# Editing a minibinder against a Xanthomonadales dioxygenase-domain protein

The target was an intradiol ring-cleavage dioxygenase domain-containing protein from Xanthomonadales.

Target sequence: MPRLAYPSFIPAFCFNQAMALWLFLAGAPAAAATPIVGLPCEDCEVPLIGLPANPPSTAQLAPEGEPGQALRLTGRFLDAAGHPRGGVIVYAHQTDQSGIYPGERSNRDPGIRRHGRLRAWATSDAEGRYTFLTVRPGSYPGTTMPQHIHLYVIEPGCALYYIDDVLFRDDPHLTPAAARKADQGRGGSGIVTPRRIGSGWLAQRDIMLGRNIPGYPSCTP

Starting binder: MVNRFRKLSREEFEEEKKRYGAGFDYFLKLPEEEFKKEYERLKPLLSPVNREFLEAFYEFKFKR

In silico complex, binder last:
């Protein structure tokens, strides 16, 4: 995955002089904002393709009857001051329970075909909450890659960016070393502790808008 | 408000396209009628500067 191949030597902590660099970045005009920030990013325009006009606050990321262990993935969007933010869109895509991106039947865009049919959008409600109804994704077959759900945020009129994948604390592939490598802090931590709820799972992944996103603009509604 | 990109020469616009066009590859490849339809669908979600850019791109590619 291109996001997992980001050179780790671009880490924020070569930035012990980050105060001066941050002042330069903070000085960048909001008018220079692009719809996609935190580049480079392959497929970051894919969340715009097929985006419905009014995504619901609870969306089916996997359709009813999809094989696997049911998962309710929920969270709040929070601004930098910690206030919940409504009207923000999160796009998610994932593998099926076997760790495969199942075929997206029709779209000619290679990015949509790579994302597979388990893709959806949710818009946060007035309390900042979003929910995906899905199944736990499988790890890529034959690898040590943890189970994961890819997330992208669309702030209308402001920005589009990817954030840290949802990763599951109970996943044996998510060792302490793998967790440290995966935690880029984009939108806050994506590592969740799923809890059993009936015959399925509940997990919470709050999203901190703009957190650790290079080039993130100052957005004023 | 005056669109900042419409005033550019074609050469200047091609330089701005390298900057503002990043991440729009899907849009920039569309035929004219599909571009118009997709722009209207996405317009409420785009920032003002991105709306200006795409409107100017439309003129540069399809009208000029």
């Amino acid at each position: 995955m291109p996001r997992l191949a980001y050179p780790s030597f671009i880490p924020a902590f070569c930035f012990n002089q980050a105060m001066a660099l941050w002042l330069f970045l903070a000085g960048a005009p909001a008018a220079a904002a692009t719809p996609i920030v935190g580049l480079p990013c392959e497929d970051c325009e894919v969340p715009l393709i097929g985006l419905p006009a009014n995504p619901p606050s609870t969306a089916q990321l996997a359709p009813e009857g999809e094989p696997g262990q049911a998962l309710r993935l929920t969270g709040r969007f929070l601004d930098a001051a910690g206030h919940p933010r409504g009207g923000v869109i999160v796009y998610a895509h994932q593998t099926d329970q076997s760790g495969i991106y199942p075929g997206e039947r029709s779209n000619r865009d290679p990015g949509i075909r790579r994302h597979g049919r388990l893709r959806a959008w949710a818009t946060s409600d007035a309390e900042g909450r979003y929910t995906f109804l899905t199944v736990r994704p499988g790890s890529y077959p034959g690898t040590t890659m943890p189970q994961h759900i890819h997330l992208y945020v669309i702030e209308p009129g402001c920005a589009l960016y990817y954030i840290d994948d949802v990763l599951f604390r109970d996943d044996p592939h998510l060792t302490p070393a793998a967790a440290r490598k995966a935690d880029q802090g984009r939108g806050g931590s994506g590592i969740v502790t799923p809890r059993r709820i009936g015959s399925g799972w509940l997990a919470q992944r709050d999203i901190m808008l703009g957190r650790n996103i290079p080039g993130y603009p100052s957005c004023t509604p | 408000m005056v669109n900042r990109f419409r005033k550019l020469s074609r050469e200047e616009f091609e330089e701005e396209k390298k900057r503002y066009g990043a991440g729009f590859d899907y849009f920039l490849k569309l035929p004219e009628e599909e571009f118009k339809k997709e722009y209207e669908r996405l317009k409420p979600l785009l920032s003002p500067v991105n709306r200006e850019f795409l409107e100017a791109f439309y003129e540069f590619k399809f009208k000029r």

Every structure and outcome here is a computational prediction, and none was measured in an assay.

## Step 1: R41Y

In the starting design, the first template, R41 on the binder's second helix hydrogen-bonded to the backbone of target L48 and L51. Replacing it with tyrosine was predicted to be harmful. The variant could not be placed reliably on the target, perhaps because tyrosine lacks arginine's flexible reach and its array of hydrogen-bond donors.

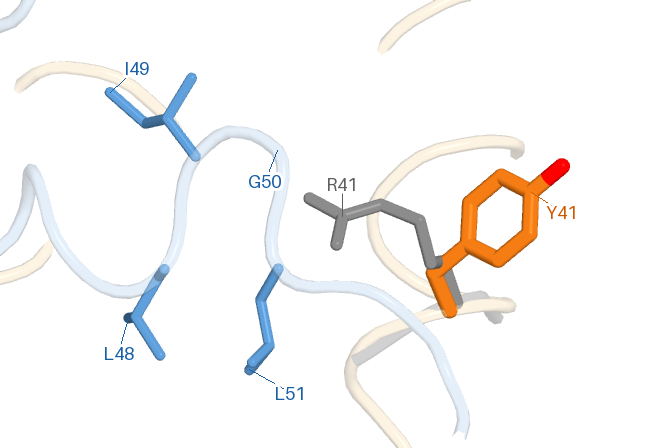
R41Y overlaid on the template's pose near target L48 and L51, with the old side chain gray, the new one orange and target residues blue. Throughout, dashed lines are the polar contacts of just the one model drawn; the description keeps to bonds found in a majority of the models.

## Step 2: L45Y

Binder L45, one turn further along, lay against target L51 and P156 and shared a backbone hydrogen bond with target G157. Tyrosine here was predicted to be helpful, and the variant became the template.

Y45 kept those contacts, reached target I89 and I154, and hydrogen-bonded to the backbone of target A53. The larger ring probably filled this hydrophobic patch better. The binder also shifted, bonding its P44 backbone to target G157 and moving its D25 away from the like-charged target E45.

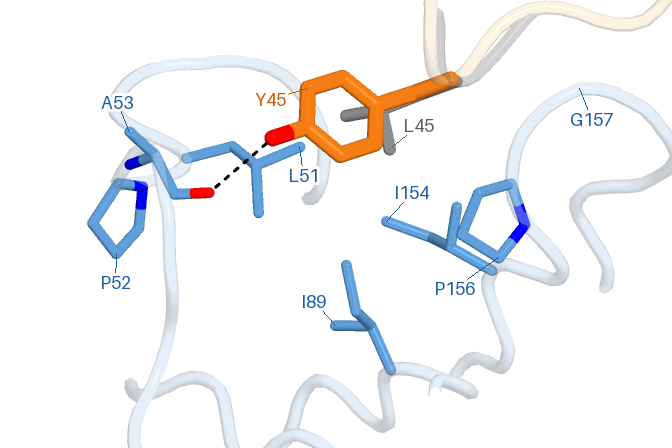
L45Y among target L51, A53, I89, I154, P156 and G157, with the old binder overlaid on the new pose.

## Step 3: Y20I, G23N and D25K

On the binder's first helix, Y20 grazed target P35 and I36, while G23 and D25 hydrogen-bonded through their backbones to target E45. Together, the three edits were predicted to be helpful, and all entered the template.

In an adjusted pose, I20 settled against target I36, as did neighboring binder R19. N23 brushed target residues including L39 and C41, and K25 kept the backbone bond to target E45. Closer packing and a positive charge near a glutamate are both plausible benefits, but no single edit can take the credit.

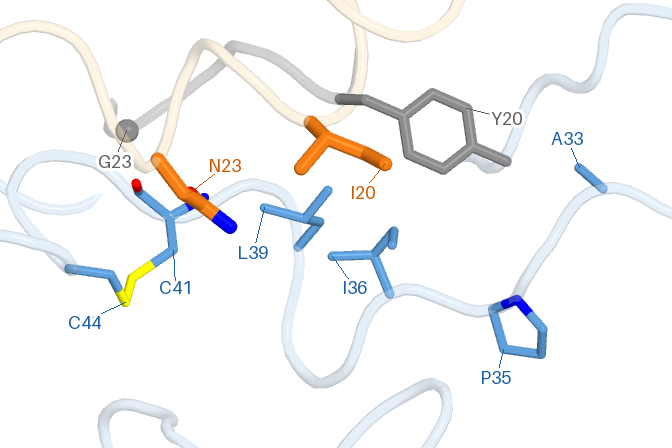
G23N and Y20I beside target P35, I36, L39, C41 and C44.

## Step 4: R19Y, Y26I and Y45F

Binder R19 bonded to the backbone of target T34 and leaned on I36. Binder Y26 touched target I49 and D109, while Y45 sat in its hydrophobic patch, bonded to target A53. The combination was predicted to be very harmful and was dropped.

The pose moved, and the edited residues lost their links to target T34 and D109 and the hydrogen bond to A53. Binder K25 gained a salt bridge to target E45, but the K25 and F27 backbones let go of that residue. This step alone could not apportion the blame.

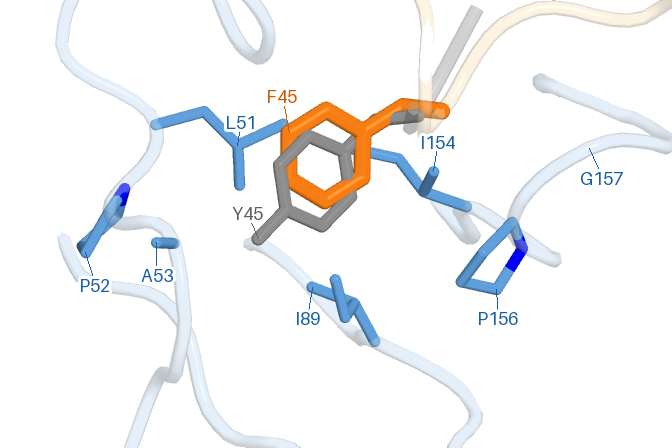
Y45F with target L51, A53, I89, P156 and G157.

## Step 5: R19P

Binder R19, the first-helix partner of target T34 and I36, next changed alone. Proline was predicted to be strongly harmful. It made no lasting contact, and binder F27 lost its backbone bond to target E45. Proline cannot donate a hydrogen bond and may also have distorted the helix.

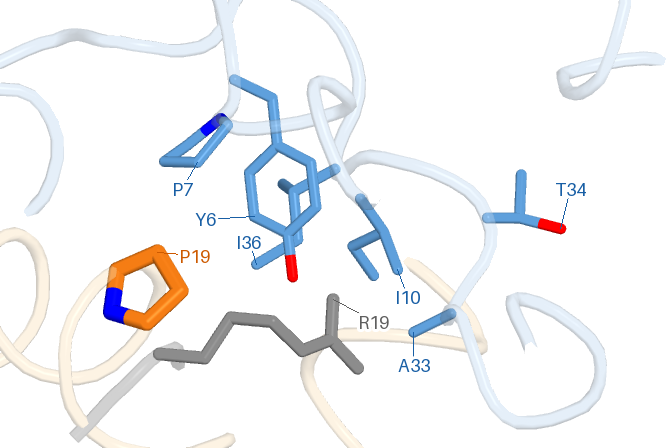
R19P near target A33, T34 and I36.

## Step 6: R41V

Valine replaced binder R41, which still held the backbone of target L48 and L51. The predicted effect was very harmful. V41 rested against target L51 without those hydrogen bonds, and the shifted binder also lost the bond from Y45 to target A53. Alongside step 1, this suggested that hydrophobic contact is a poor substitute for arginine's hold on the backbone.

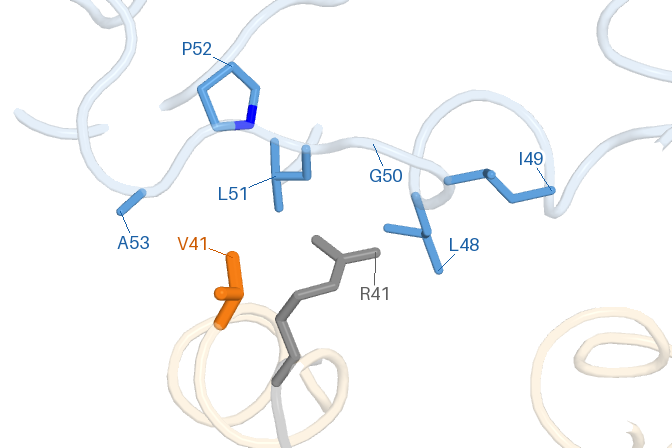
R41V beside the target stretch from L48 to A53.

## Step 7: I20L

Binder I20, which sat against target I36, became its isomer leucine. This was predicted to be highly harmful. L20 still met target I36, but the backbones of binder K25, Y26 and F27 all lost their bonds to target E45. Isoleucine's branching may help seat the first helix so that those bonds can form.

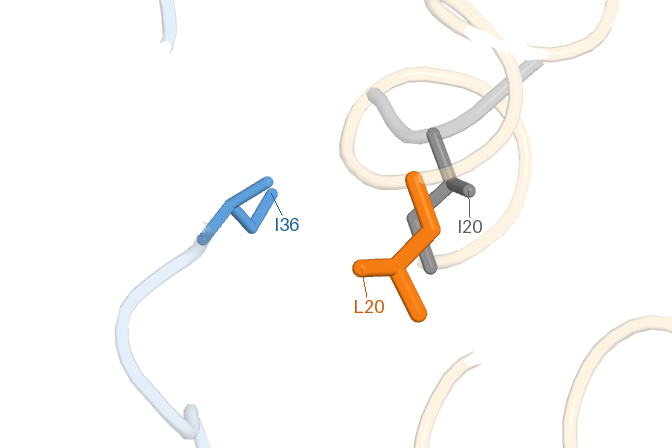
I20L next to target I36.

## Step 8: L46T

L46, in a binder loop, made only glancing contact with target L48, G157 and C158. Threonine in its place was predicted to be very harmful.

T46 skimmed target C158, and binder S47 gained a backbone bond there, but distant contacts from binder R19, Y26 and F27 disappeared. The local contacts do not explain the size of the loss; leucine may support the binder's own fold.

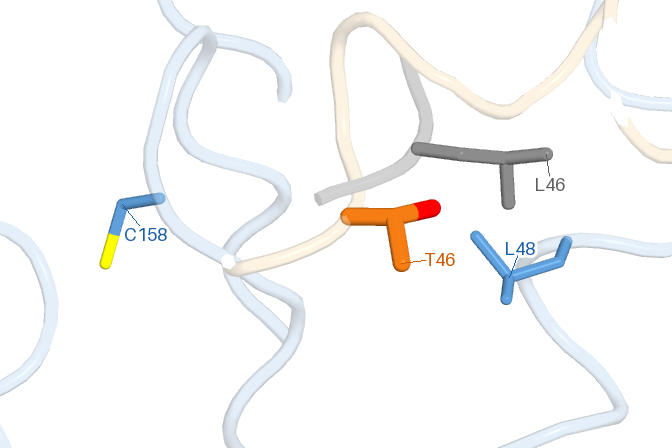
L46T with target L48 and C158.

## Step 9: K25H, R41I and L42W

Binder K25 bonded through its backbone to target E45, R41 held the backbone of target L48 and L51, and L42 lay against target L48. Editing all three was predicted to be severely harmful, and no dependable binding arrangement emerged. Losing R41 fitted the earlier pattern, although the other edits could have contributed.

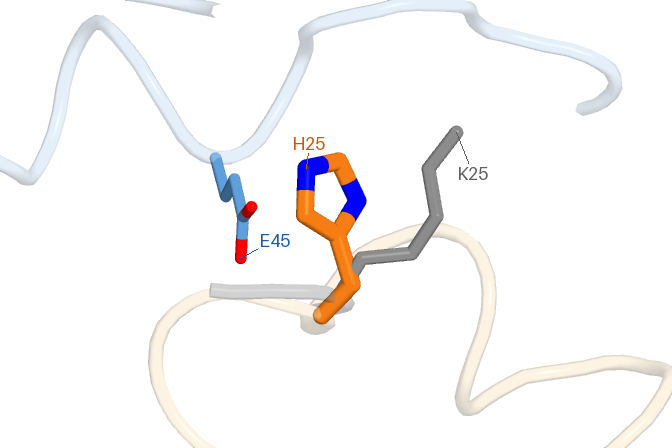
K25H overlaid on the template's pose near target E45.

## Step 10: R4H

R4, in a loop near the binder's N-terminus, rested on target T34. A histidine there was predicted to be very harmful. H4 found no stable partner, and the backbone bonds from binder F27 to target E45 and binder Y45 to target G157 were lost. Histidine may have been too short to bridge the gap.

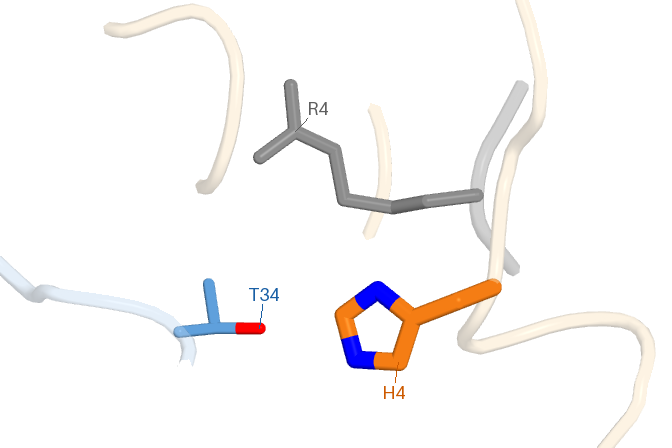
R4H beside target T34.

## Step 11: R19H

Histidine was also tried at binder R19, which contacted target T34 and I36. The edit was predicted to be strongly harmful. H19 only brushed target L39, and binder Y26, F27 and Y45 each gave up an interaction. Since histidine is easier on a helix than proline, arginine's reach to target T34 probably mattered in itself.

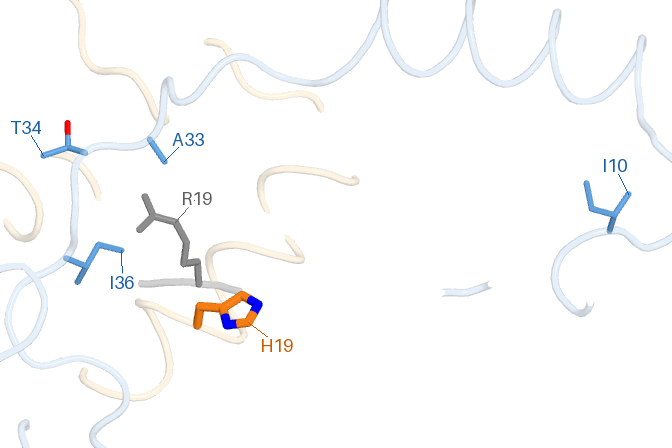
R19H with target A33, T34 and I36.

## Step 12: L42E

Binder L42, the second-helix neighbor of target L48, became glutamate. The change was predicted to be very harmful and left the binder's placement uncertain. A likely reason is the cost of burying a charge against a hydrophobic side chain.

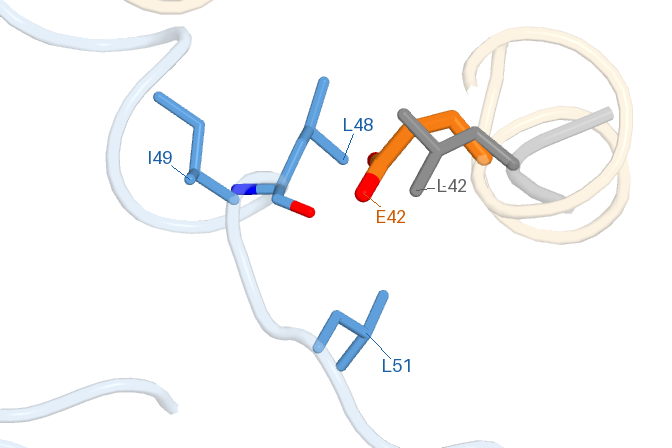
L42E overlaid on the template's pose near target L48, I49 and L51.

## Step 13: Y45F

This edit removed only the hydroxyl of binder Y45, which touched target L51, I89 and P156 and bonded to A53 and G157. It was predicted to be harmless, with no clear gain, so the template kept tyrosine.

F45 traded the hydrogen bond to target A53 for simple packing and retained the rest. The ring therefore seemed to matter more than the hydroxyl, and the harm in step 4 probably involved R19Y, Y26I or both.

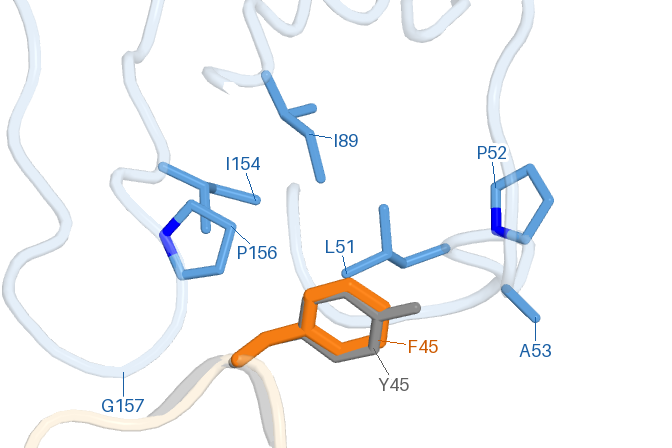
Y45F among target L51, A53, I89, P156 and G157.

## Step 14: P44R

P44, on the binder's second helix, shared a backbone bond with target G157. Arginine was predicted to be harmless but no real help, and it was not carried forward. R44 kept that bond and added one to the backbone of target A53, while binder R19, F27 and V49 lost contacts. The gains and losses may have canceled out.

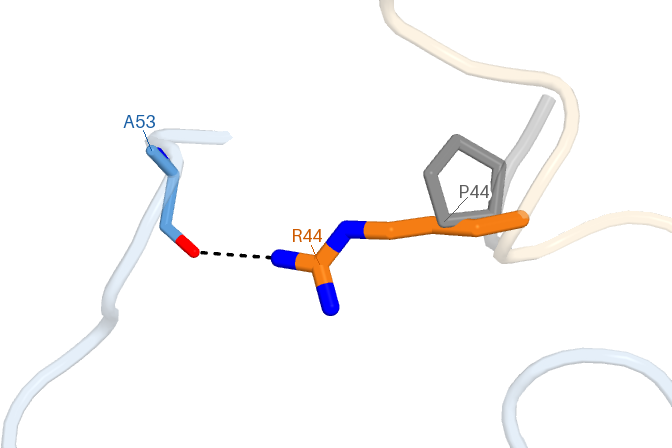
P44R beside target A53.

## Step 15: L42I

Binder L42, still against target L48, became isoleucine. This edit was predicted to be helpful and joined the template. I42 kept the same partner, and binder Y45 regained contact with target I154. The differently branched, still hydrophobic side chain may have seated the second helix more snugly.

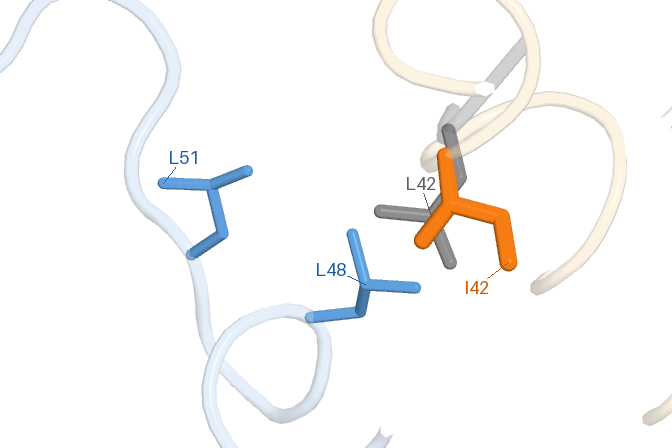
L42I with target L48 and L51.

## The final design

The best design carried Y20I, G23N, D25K, L42I and L45Y. It was predicted to bind far better than the start, with a confidently modeled interface.

Final binder: MVNRFRKLSREEFEEEKKRIGANFKYFLKLPEEEFKKEYERIKPYLSPVNREFLEAFYEFKFKR

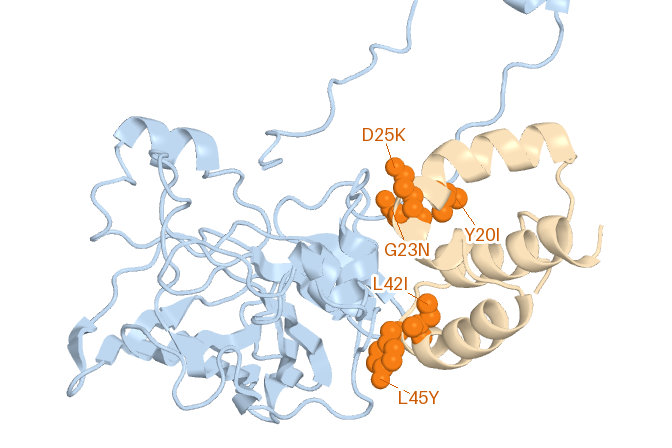
The final complex, with the target pale blue, the binder pale orange and side chains that differ from the start as orange spheres.

## What this target wants from a binder

On the binder's second helix, the predictions favored arginine at 41 to hydrogen-bond with the backbone of target L48 and L51. They also favored a hydrophobic residue at 42, preferably isoleucine, against target L48, and an aromatic ring at 45 for the patch around target L51, I89 and P156. Binder position 44 accepted proline or arginine, with either backbone bonding to target G157.

On the first helix, they favored arginine at 19 for target T34 and isoleucine at 20 for target I36. In the final model, binder N23 bonded to the backbone of target C41, the K25 and Y26 backbones held target E45, and the Y26 and F27 rings covered target I49, though none of these four was tested alone.

The predictions argued against replacing binder R4, R19 or R41, putting glutamate at 42, or swapping L46 for threonine. Shape counted as well as chemistry: at both 20 and 42, they preferred isoleucine to leucine.